Scientist: The target is the addiction module toxin RelE from Candidatus Uhrbacteria: MRYFITEHFKRQLKLILKKHHLSLDDLIKDLERFDERQAVSLGAGAYKIRLRLRDLPKGKSSSFRLIVLYVKQEELIAPLTIYAKSDRDTIDKKEIITHARAVRAELEHR

The starting design is a 66-residue minibinder: PARRVRVSEDLEVGGRTYRVTVIVTQVGNELSTSQEFAAPSLDDPDLKAALGRLKRRARRELRAMQ

In silico complex, binder last:
């Protein structure tokens, strides 16, 4: 599996870390565990991953969602954005498309 | 106009070779950095070191183009 970490996602991650405490090791481990067959598909190659934050109390491990773009032909994962369930219950399709467009622009110019 | 530097190195881990790439793009005064890699672990210290070296090299090369 190849990984593409964009400037766009780094900005998204930086914003969430200002407000929330995240274990970056747990985020990385959850990204490594990505399985297309088990992940929640959001369409157009986007998937939602529920983060397993092991340093949180039981039932709190689902406090964050990671949205990724999976480019199957390249076996490549590019994270798009991350959100906390305490900040919002869900993320609408228009927002996902906006994040995906920004990340795809970086992919096309790599 | 946009200026771009793309630098890569091969990382040897466990008898396997993994290509690590850093891309730095400058548009006006703004710098954008992206990374592409495969590795046996995303937390691999050799991967982190390679990314650091490549970022420094890319920024030096970009500065030299000006």
């Amino acid at each position: 599996m190849r990984y593409f970490i964009t400037e766009h996602f780094k900005r998204q991650l930086k914003l969430i870390l200002k407000k929330h405490h995240l274990s970056l090791d747990d985020l990385i481990k959850d990204l490594e565990r990505f399985d297309e067959r088990q992940a929640v598909s959001l369409g157009a190659g986007a998937y939602k991953i529920r983060l397993r934050l092991r340093d949180l109390p039981k039932g709190k491990s689902s406090s964050f969602r990671l949205i990724v773009l999976y480019v199957k032909q390249e076996e490549l994962i590019a994270p798009l954005t991350i959100y906390a369930k305490s900040d919002r219950d869900t993320i609408d399709k228009k927002e996902i498309i906006t994040h995906a467009r920004a990340v795809r622009a970086e992919l096309e110019h790599r | 106009p946009a200026r771009r530097v793309r630098v890569s190195e091969d990382l040897e881990v466990g008898g396997r070779t993994y290509r690590v790439t850093v891309i730095v793009t400058q548009v006006g005064n703004e710098l954008s950095t992206s990374q592409e890699f495969a590795a046996p672990s995303l937390d691999d210290p050799d991967l982190k070191a390679a990314l650091g070296r490549l970022k420094r090299r890319a920024r030096r090369e970009l500065r030299a183009m000006q």

How does it sit?

Colleague: Every structure and binding effect here is computed, and none is measured. The binder's third strand runs along the target's first, with backbone hydrogen bonds from binder Gln35 and Phe37 to target Ile5 and Tyr3. Binder Glu36 forms salt bridges with target Arg2 and Arg110, while Leu42, in a binder loop, rests against target Tyr3, Ile28, Leu31 and Glu32. On the binder's first strand, Arg4 and Arg6 reach the target's C-terminal His109 and Arg110.

Scientist: Are the binder edits Arg6 to Lys and Phe37 to Gln likely to make it stickier?

Colleague: No, likely far less sticky. No reliable pose emerges. Arg6 had hydrogen-bonded to the backbone of target Arg110, and Phe37 lay against target Tyr3 and Ile5. Polar glutamine may suit that greasy patch poorly, but the two edits can't be separated here.

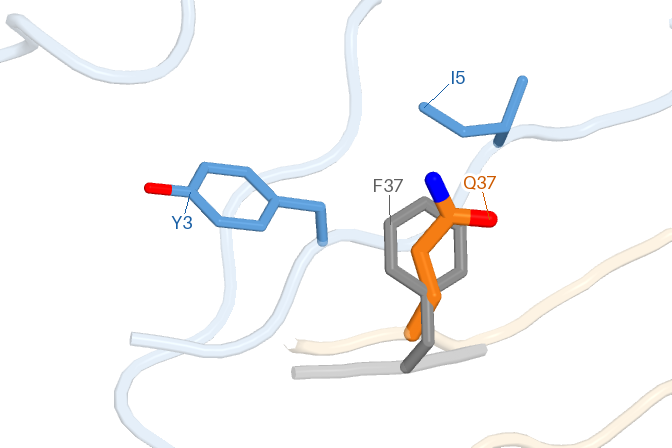
Phe37 to Gln beside target Tyr3 and Ile5, with the old side chain gray, the new one orange and target residues blue. Dashes in these pictures mark polar contacts in a single prediction; the text goes by what most predictions agree on, which may be fewer bonds.

Scientist: Would the Gln35 to Glu variant outcompete the incumbent, our best design so far?

Colleague: Yes, plausibly it would. The backbone pairing with target Ile5 stays, and a hydrogen bond to target Lys10 becomes a salt bridge, which probably explains the gain. Binder Ser34 also picks up a hydrogen bond to target Glu106. This variant becomes the incumbent.

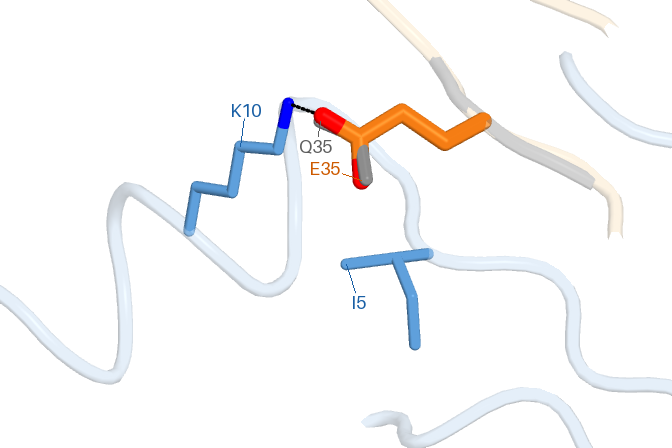
Gln35 to Glu, with target Ile5 and Lys10.

Scientist: If a variant with Glu36 to Asn and Phe37 to Leu were made, would it lose grip?

Colleague: Yes, its predicted grip would loosen greatly, and it finds no dependable placement. Asparagine lacks the charge that paired with target Arg2 and Arg110, and leucine offers target Tyr3 and Ile5 less surface than a ring. Either could be responsible.

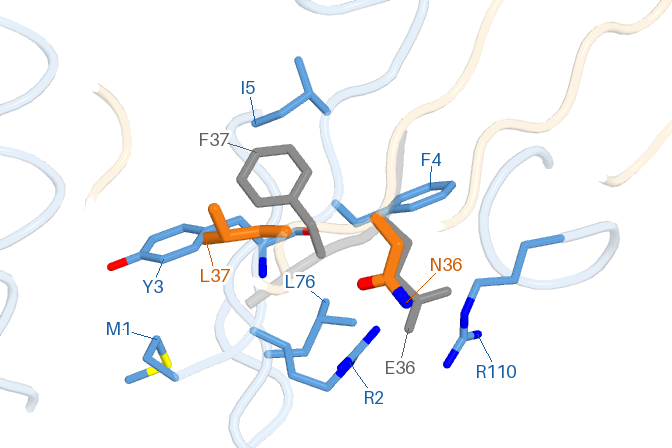
Glu36 to Asn and Phe37 to Leu, laid onto the earlier pose, with target residues including Arg2, Tyr3, Ile5 and Arg110.

Scientist: Is Glu36 to Met with Leu42 to Ile predicted to improve on the incumbent?

Colleague: No, a step backward in the prediction. The binder sits differently. Met36 has no salt bridges and lies against target Tyr3, Ile28 and Glu32, where Leu42 used to be, while Ile42 moves to target Glu74. Perhaps losing the charge lets methionine settle on a greasier site.

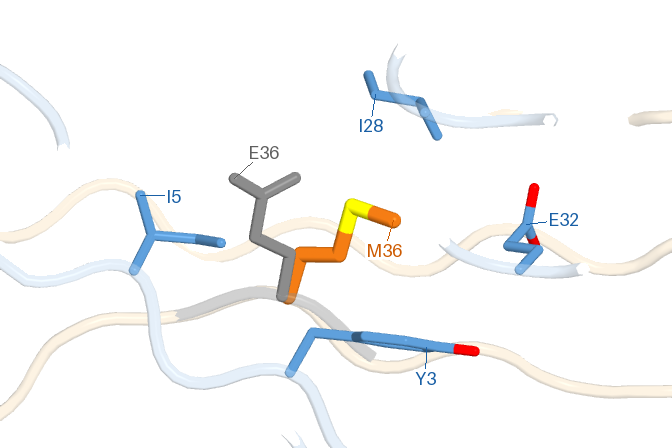
Glu36 to Met, with the old binder laid onto the new pose, near target Tyr3, Ile5, Ile28 and Glu32.

Scientist: Is Pro1 to Met likely to make the binder stickier?

Colleague: No, likely about unchanged. Neither residue makes a lasting contact with the target from the binder's N-terminal tip. The incumbent stays.

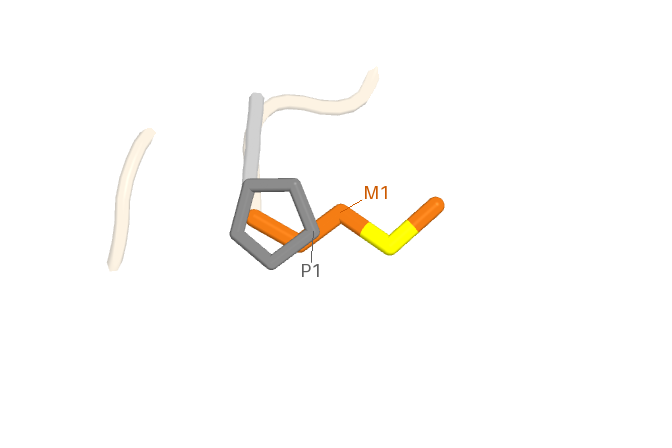
Pro1 to Met, with no target residue close enough to draw.

Scientist: Would a variant with Arg4 to Thr and Ser34 to Asn outcompete the incumbent?

Colleague: Yes, plausibly it would. Thr4 gives up arginine's contacts with target His109. On the third strand, Asn34 keeps serine's contacts with target Phe4 and Glu106, adds packing against Thr6 and hydrogen-bonds to the backbone of Glu7. The longer amide looks useful, though neither edit is tested alone. Both carry forward.

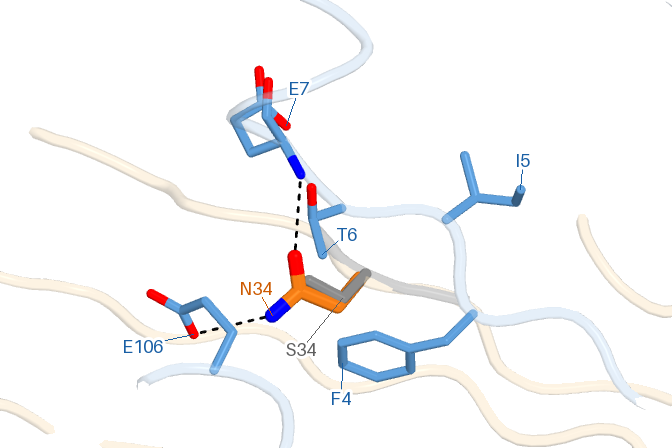
Ser34 to Asn among target Phe4, Thr6, Glu7 and Glu106.

Scientist: If Pro1 to Met were made on this new incumbent, would it lose grip?

Colleague: No, its predicted grip stays about the same. The position still has no stable contact with the target, and proline is kept.

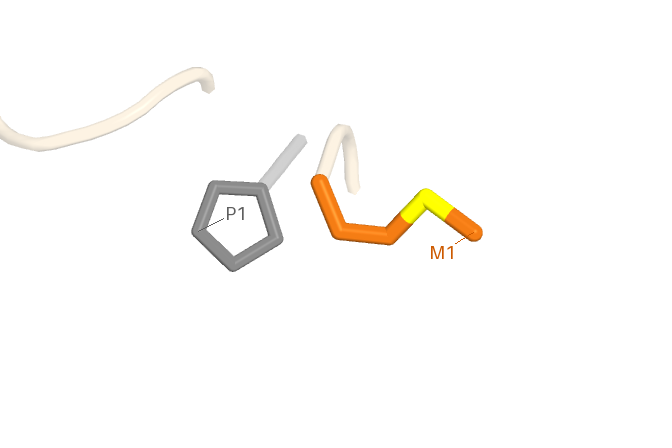
Pro1 to Met, with no target residue near enough to show.

Scientist: Is Thr33 to Ile with Leu42 to Val predicted to be an improvement?

Colleague: No, a large predicted step backward. Thr33's backbone bonded to target Glu7 and Lys10, but Ile33 loses the Lys10 bond and the backbone-to-backbone pairing with Glu7. The shorter Val42 still touches target Tyr3 and Ile28 but misses Leu31 and Glu32. Both sites lose contacts, so either may matter.

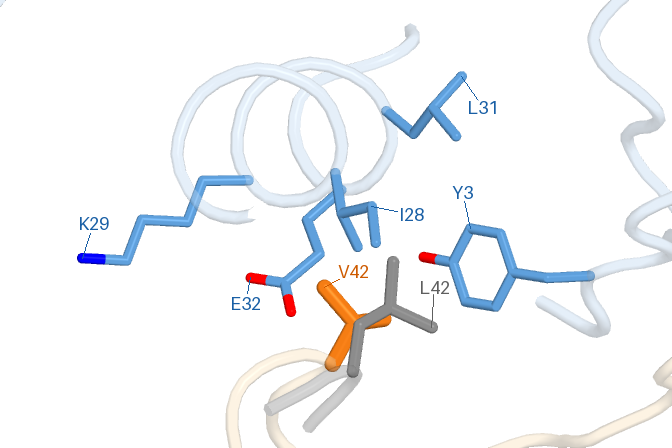
Leu42 to Val, with target Tyr3, Ile28, Leu31 and Glu32.

Scientist: Is Thr33 to Gly likely to make the binder stickier?

Colleague: No, likely much less sticky. Glycine keeps hydrogen bonds to target Glu7 and Lys10 but loses the backbone-to-backbone one with Glu7. Binder Asn34 also loses target Thr6 and its bond to Glu7. Flexible glycine may let this end of the strand slacken, although isoleucine lost the same pairing, so stiffness alone may not suffice.

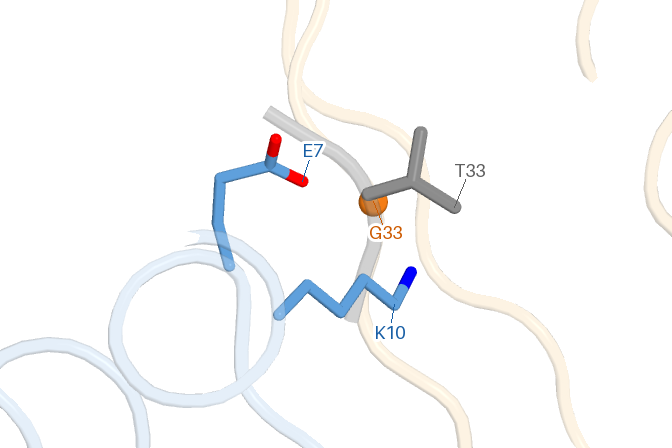
Thr33 to Gly, with target Glu7 and Lys10.

Scientist: Would Glu36 to Asn on its own outcompete the incumbent?

Colleague: No, plausibly it would lose by a wide margin. No convincing pose remains. Glutamate bridged target Arg2 and Arg110 and packed against Phe4, and a neutral amide cannot form salt bridges. This edit might have been enough to sink its earlier pairing with Phe37 to Leu.

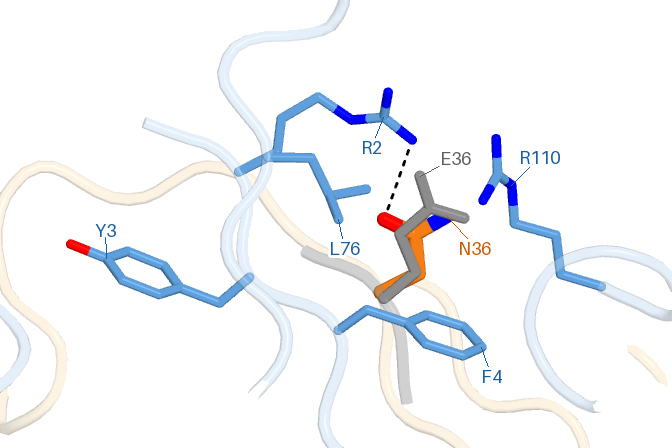
Glu36 to Asn, near target Arg2, Phe4 and Arg110.

Scientist: If the Arg6 to Gln variant were made, would it lose grip?

Colleague: No, its modelled grip stays about the same. Arginine hydrogen-bonded to the backbone of target His109 and Arg110, whereas glutamine only grazes Arg110. Those bonds at the target's tail apparently add little. The incumbent keeps Arg6.

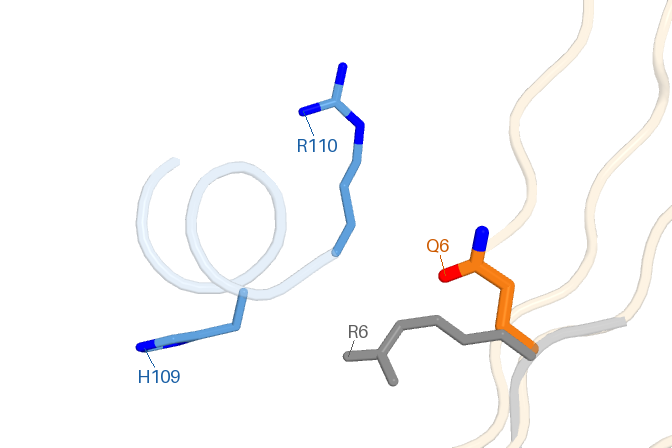
Arg6 to Gln, with target His109 and Arg110.

Scientist: Is Glu35 to Arg with Glu36 to Pro predicted to improve on the incumbent?

Colleague: No, it is predicted to be a long step backward, with no trustworthy pose. Both acids and their salt bridges go. Arginine would bring positive charge toward target Lys10, and proline tends to disrupt a strand, so there are several possible causes.

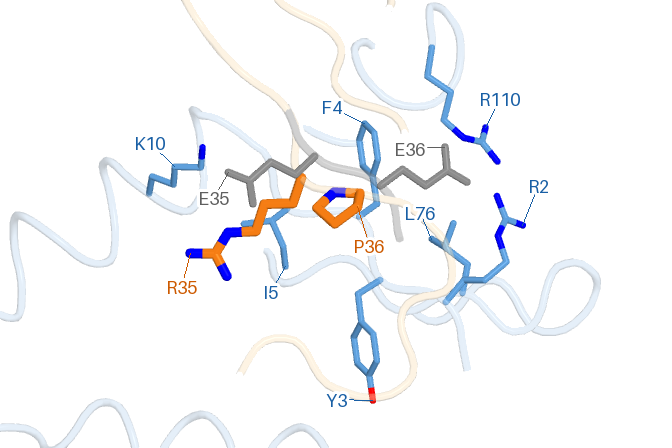
Glu35 to Arg and Glu36 to Pro, laid onto the earlier pose, with target residues including Arg2, Ile5, Lys10 and Arg110.

Scientist: Are Arg6 to Gln and Glu35 to Asp likely to make the binder stickier?

Colleague: No, likely about unchanged. Gln6 again just brushes target Arg110. Asp35 preserves the backbone pairing with target Ile5 and the salt bridge to Lys10, and binder Lys55 no longer sits near that like charge. Since Gln6 alone made little difference, either acid seems to serve at position 35. Neither edit is kept.

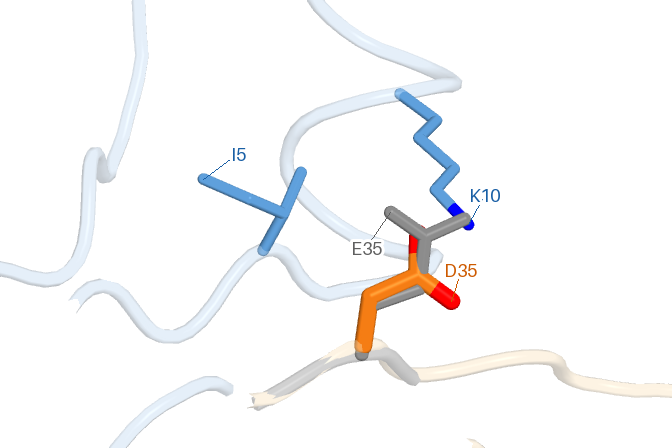
Glu35 to Asp, with target Ile5 and Lys10.

Scientist: Would a variant with Asn34 to Thr and Leu42 to Phe outcompete the incumbent?

Colleague: No, plausibly it would lose heavily. Thr34 keeps target Phe4, Thr6 and Glu106 but drops the hydrogen bond to Glu7's backbone. Phe42 retains all of leucine's contacts and adds target Ile5. The missing bond or a crowded ring could be the cost, but the contacts don't readily explain so large a fall.

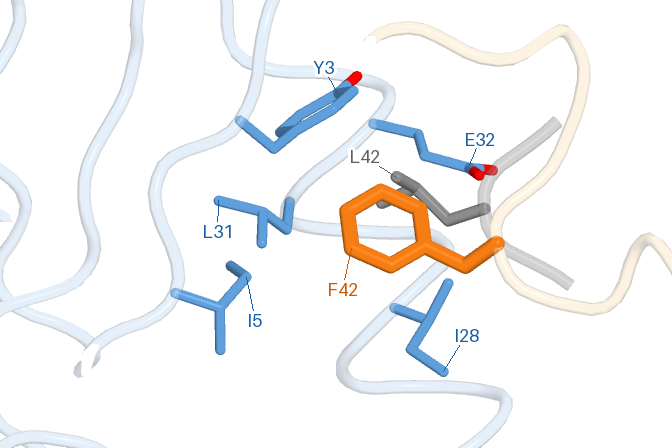
Leu42 to Phe among target Tyr3, Ile5, Ile28, Leu31 and Glu32.

Scientist: If the Ser32 to Pro variant were made, would it lose grip?

Colleague: Yes, its predicted grip would loosen sharply, leaving no settled pose. Serine only skimmed target Glu7 and Glu106, so lost contacts explain little. Proline has a constrained backbone with no amide hydrogen, and may distort the strand just before it pairs with the target.

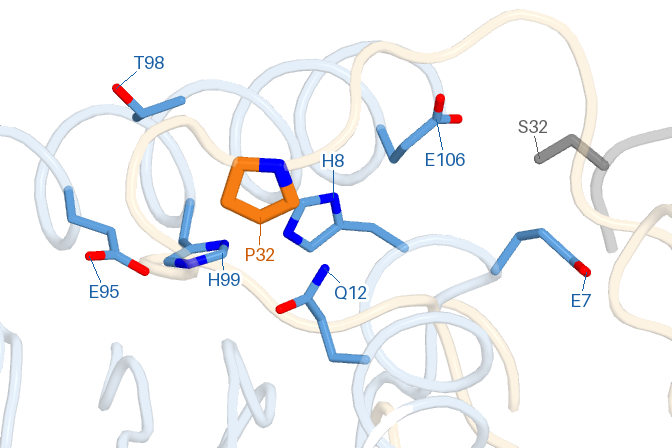
Ser32 to Pro, laid onto the earlier pose, with target residues including Glu7, His8 and Glu106.

Scientist: Is Glu35 to Val with Phe37 to Leu predicted to be an improvement?

Colleague: No, a major predicted setback, and the binder can't be placed with confidence. Valine suits strands but cannot form a salt bridge with target Lys10, and leucine removes the ring from target Tyr3 and Ile5. Their separate effects are unknown.

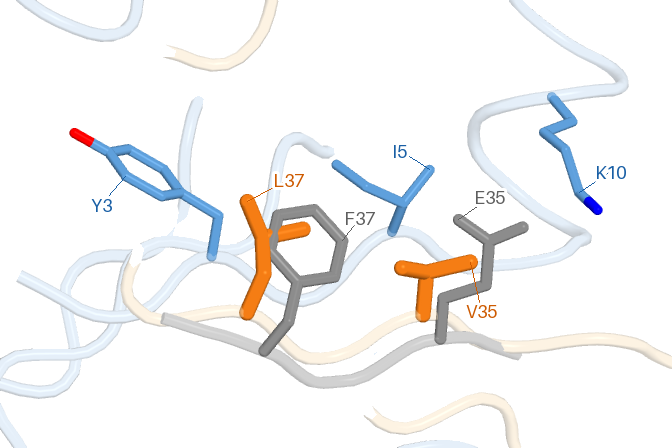
Phe37 to Leu and Glu35 to Val, with target Tyr3, Ile5 and Lys10.

Scientist: Are Ser32 to Asp and Glu36 to Leu likely to make the binder stickier?

Colleague: No, likely far less sticky. Again no firm pose appears. Asp32 would put negative charge near target Glu7 and Glu106, while Leu36 removes it from beside target Arg2 and Arg110. Both look like poor electrostatic matches.

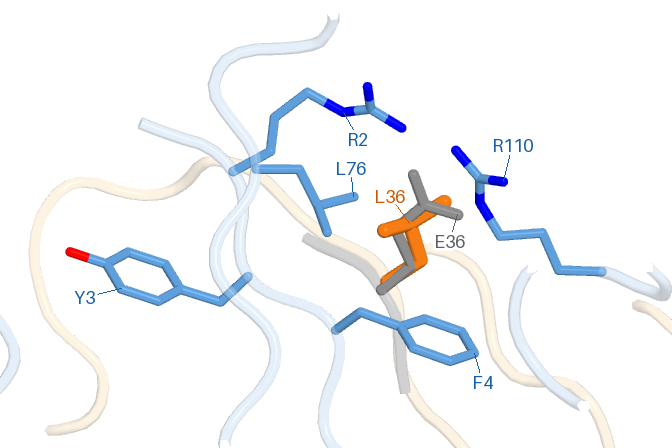
Glu36 to Leu, laid onto the earlier pose, near target Arg2, Phe4 and Arg110.

Scientist: Would a variant with Glu36 to Asp and Met65 to Leu outcompete the incumbent?

Colleague: Yes, plausibly it would. Asp36 keeps the salt bridge to target Arg2 and the packing against Phe4, but lets go of Arg110. Position 65, in the binder's helix, has no persistent target contact before or after. The contacts don't explain the gain, and neither edit can take sole credit. Still, aspartate holds a pose where the similarly sized asparagine did not, which points to charge. Both edits carry forward.

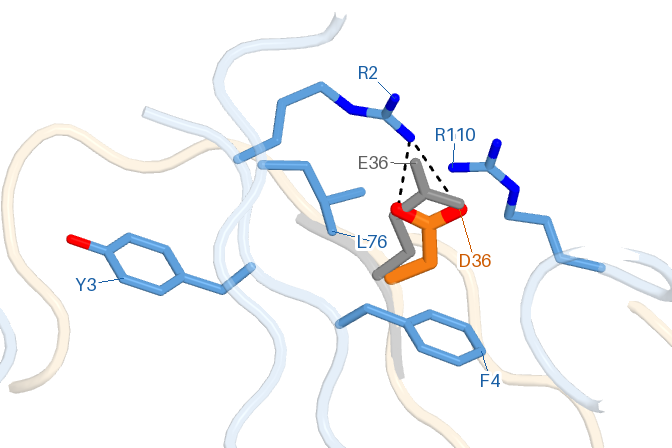
Glu36 to Asp, near target Arg2, Phe4 and Arg110.

Scientist: Which design is best overall?

Colleague: That variant, which has a confidently modelled interface and is predicted to bind far better than the start. It carries Arg4 to Thr, Ser34 to Asn, Gln35 to Glu, Glu36 to Asp and Met65 to Leu: PARTVRVSEDLEVGGRTYRVTVIVTQVGNELSTNEDFAAPSLDDPDLKAALGRLKRRARRELRALQ

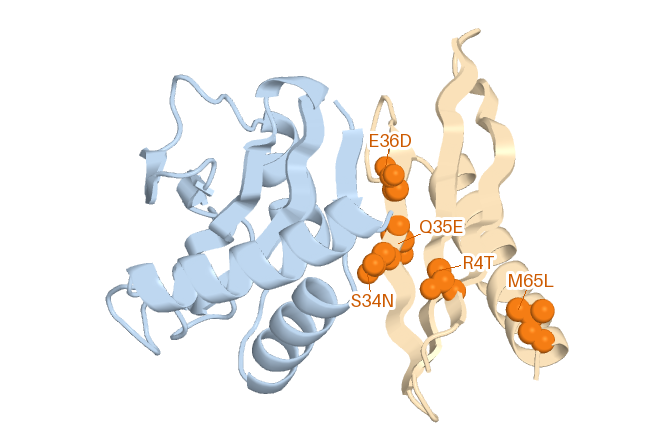
The whole final complex, with the target pale blue, the binder pale orange and side chains that differ from the start as orange spheres.

Scientist: What does this target want from a binder?

Colleague: The predictions favor a strand that pairs with the backbone of target Tyr3, Ile5 and Glu7 through binder positions 37, 35 and 33. They favor acids at 35 and 36, facing target Lys10 and Arg2. Either acid appears to work at 35, and the best design has aspartate at 36. Threonine suits 33, and asparagine at 34 reaches target Glu7's backbone and Glu106.

Binder Phe37 and Leu42 cover the hydrophobic patch around target Tyr3. Every variant replacing them fares worse, though always with another edit present. Binder positions 1 and 6 seem more forgiving. The predictions argue against removing the charge at 36, against glycine at 33 and proline at 32, and, less certainly, against a basic or greasy residue at 35 or an acid at 32.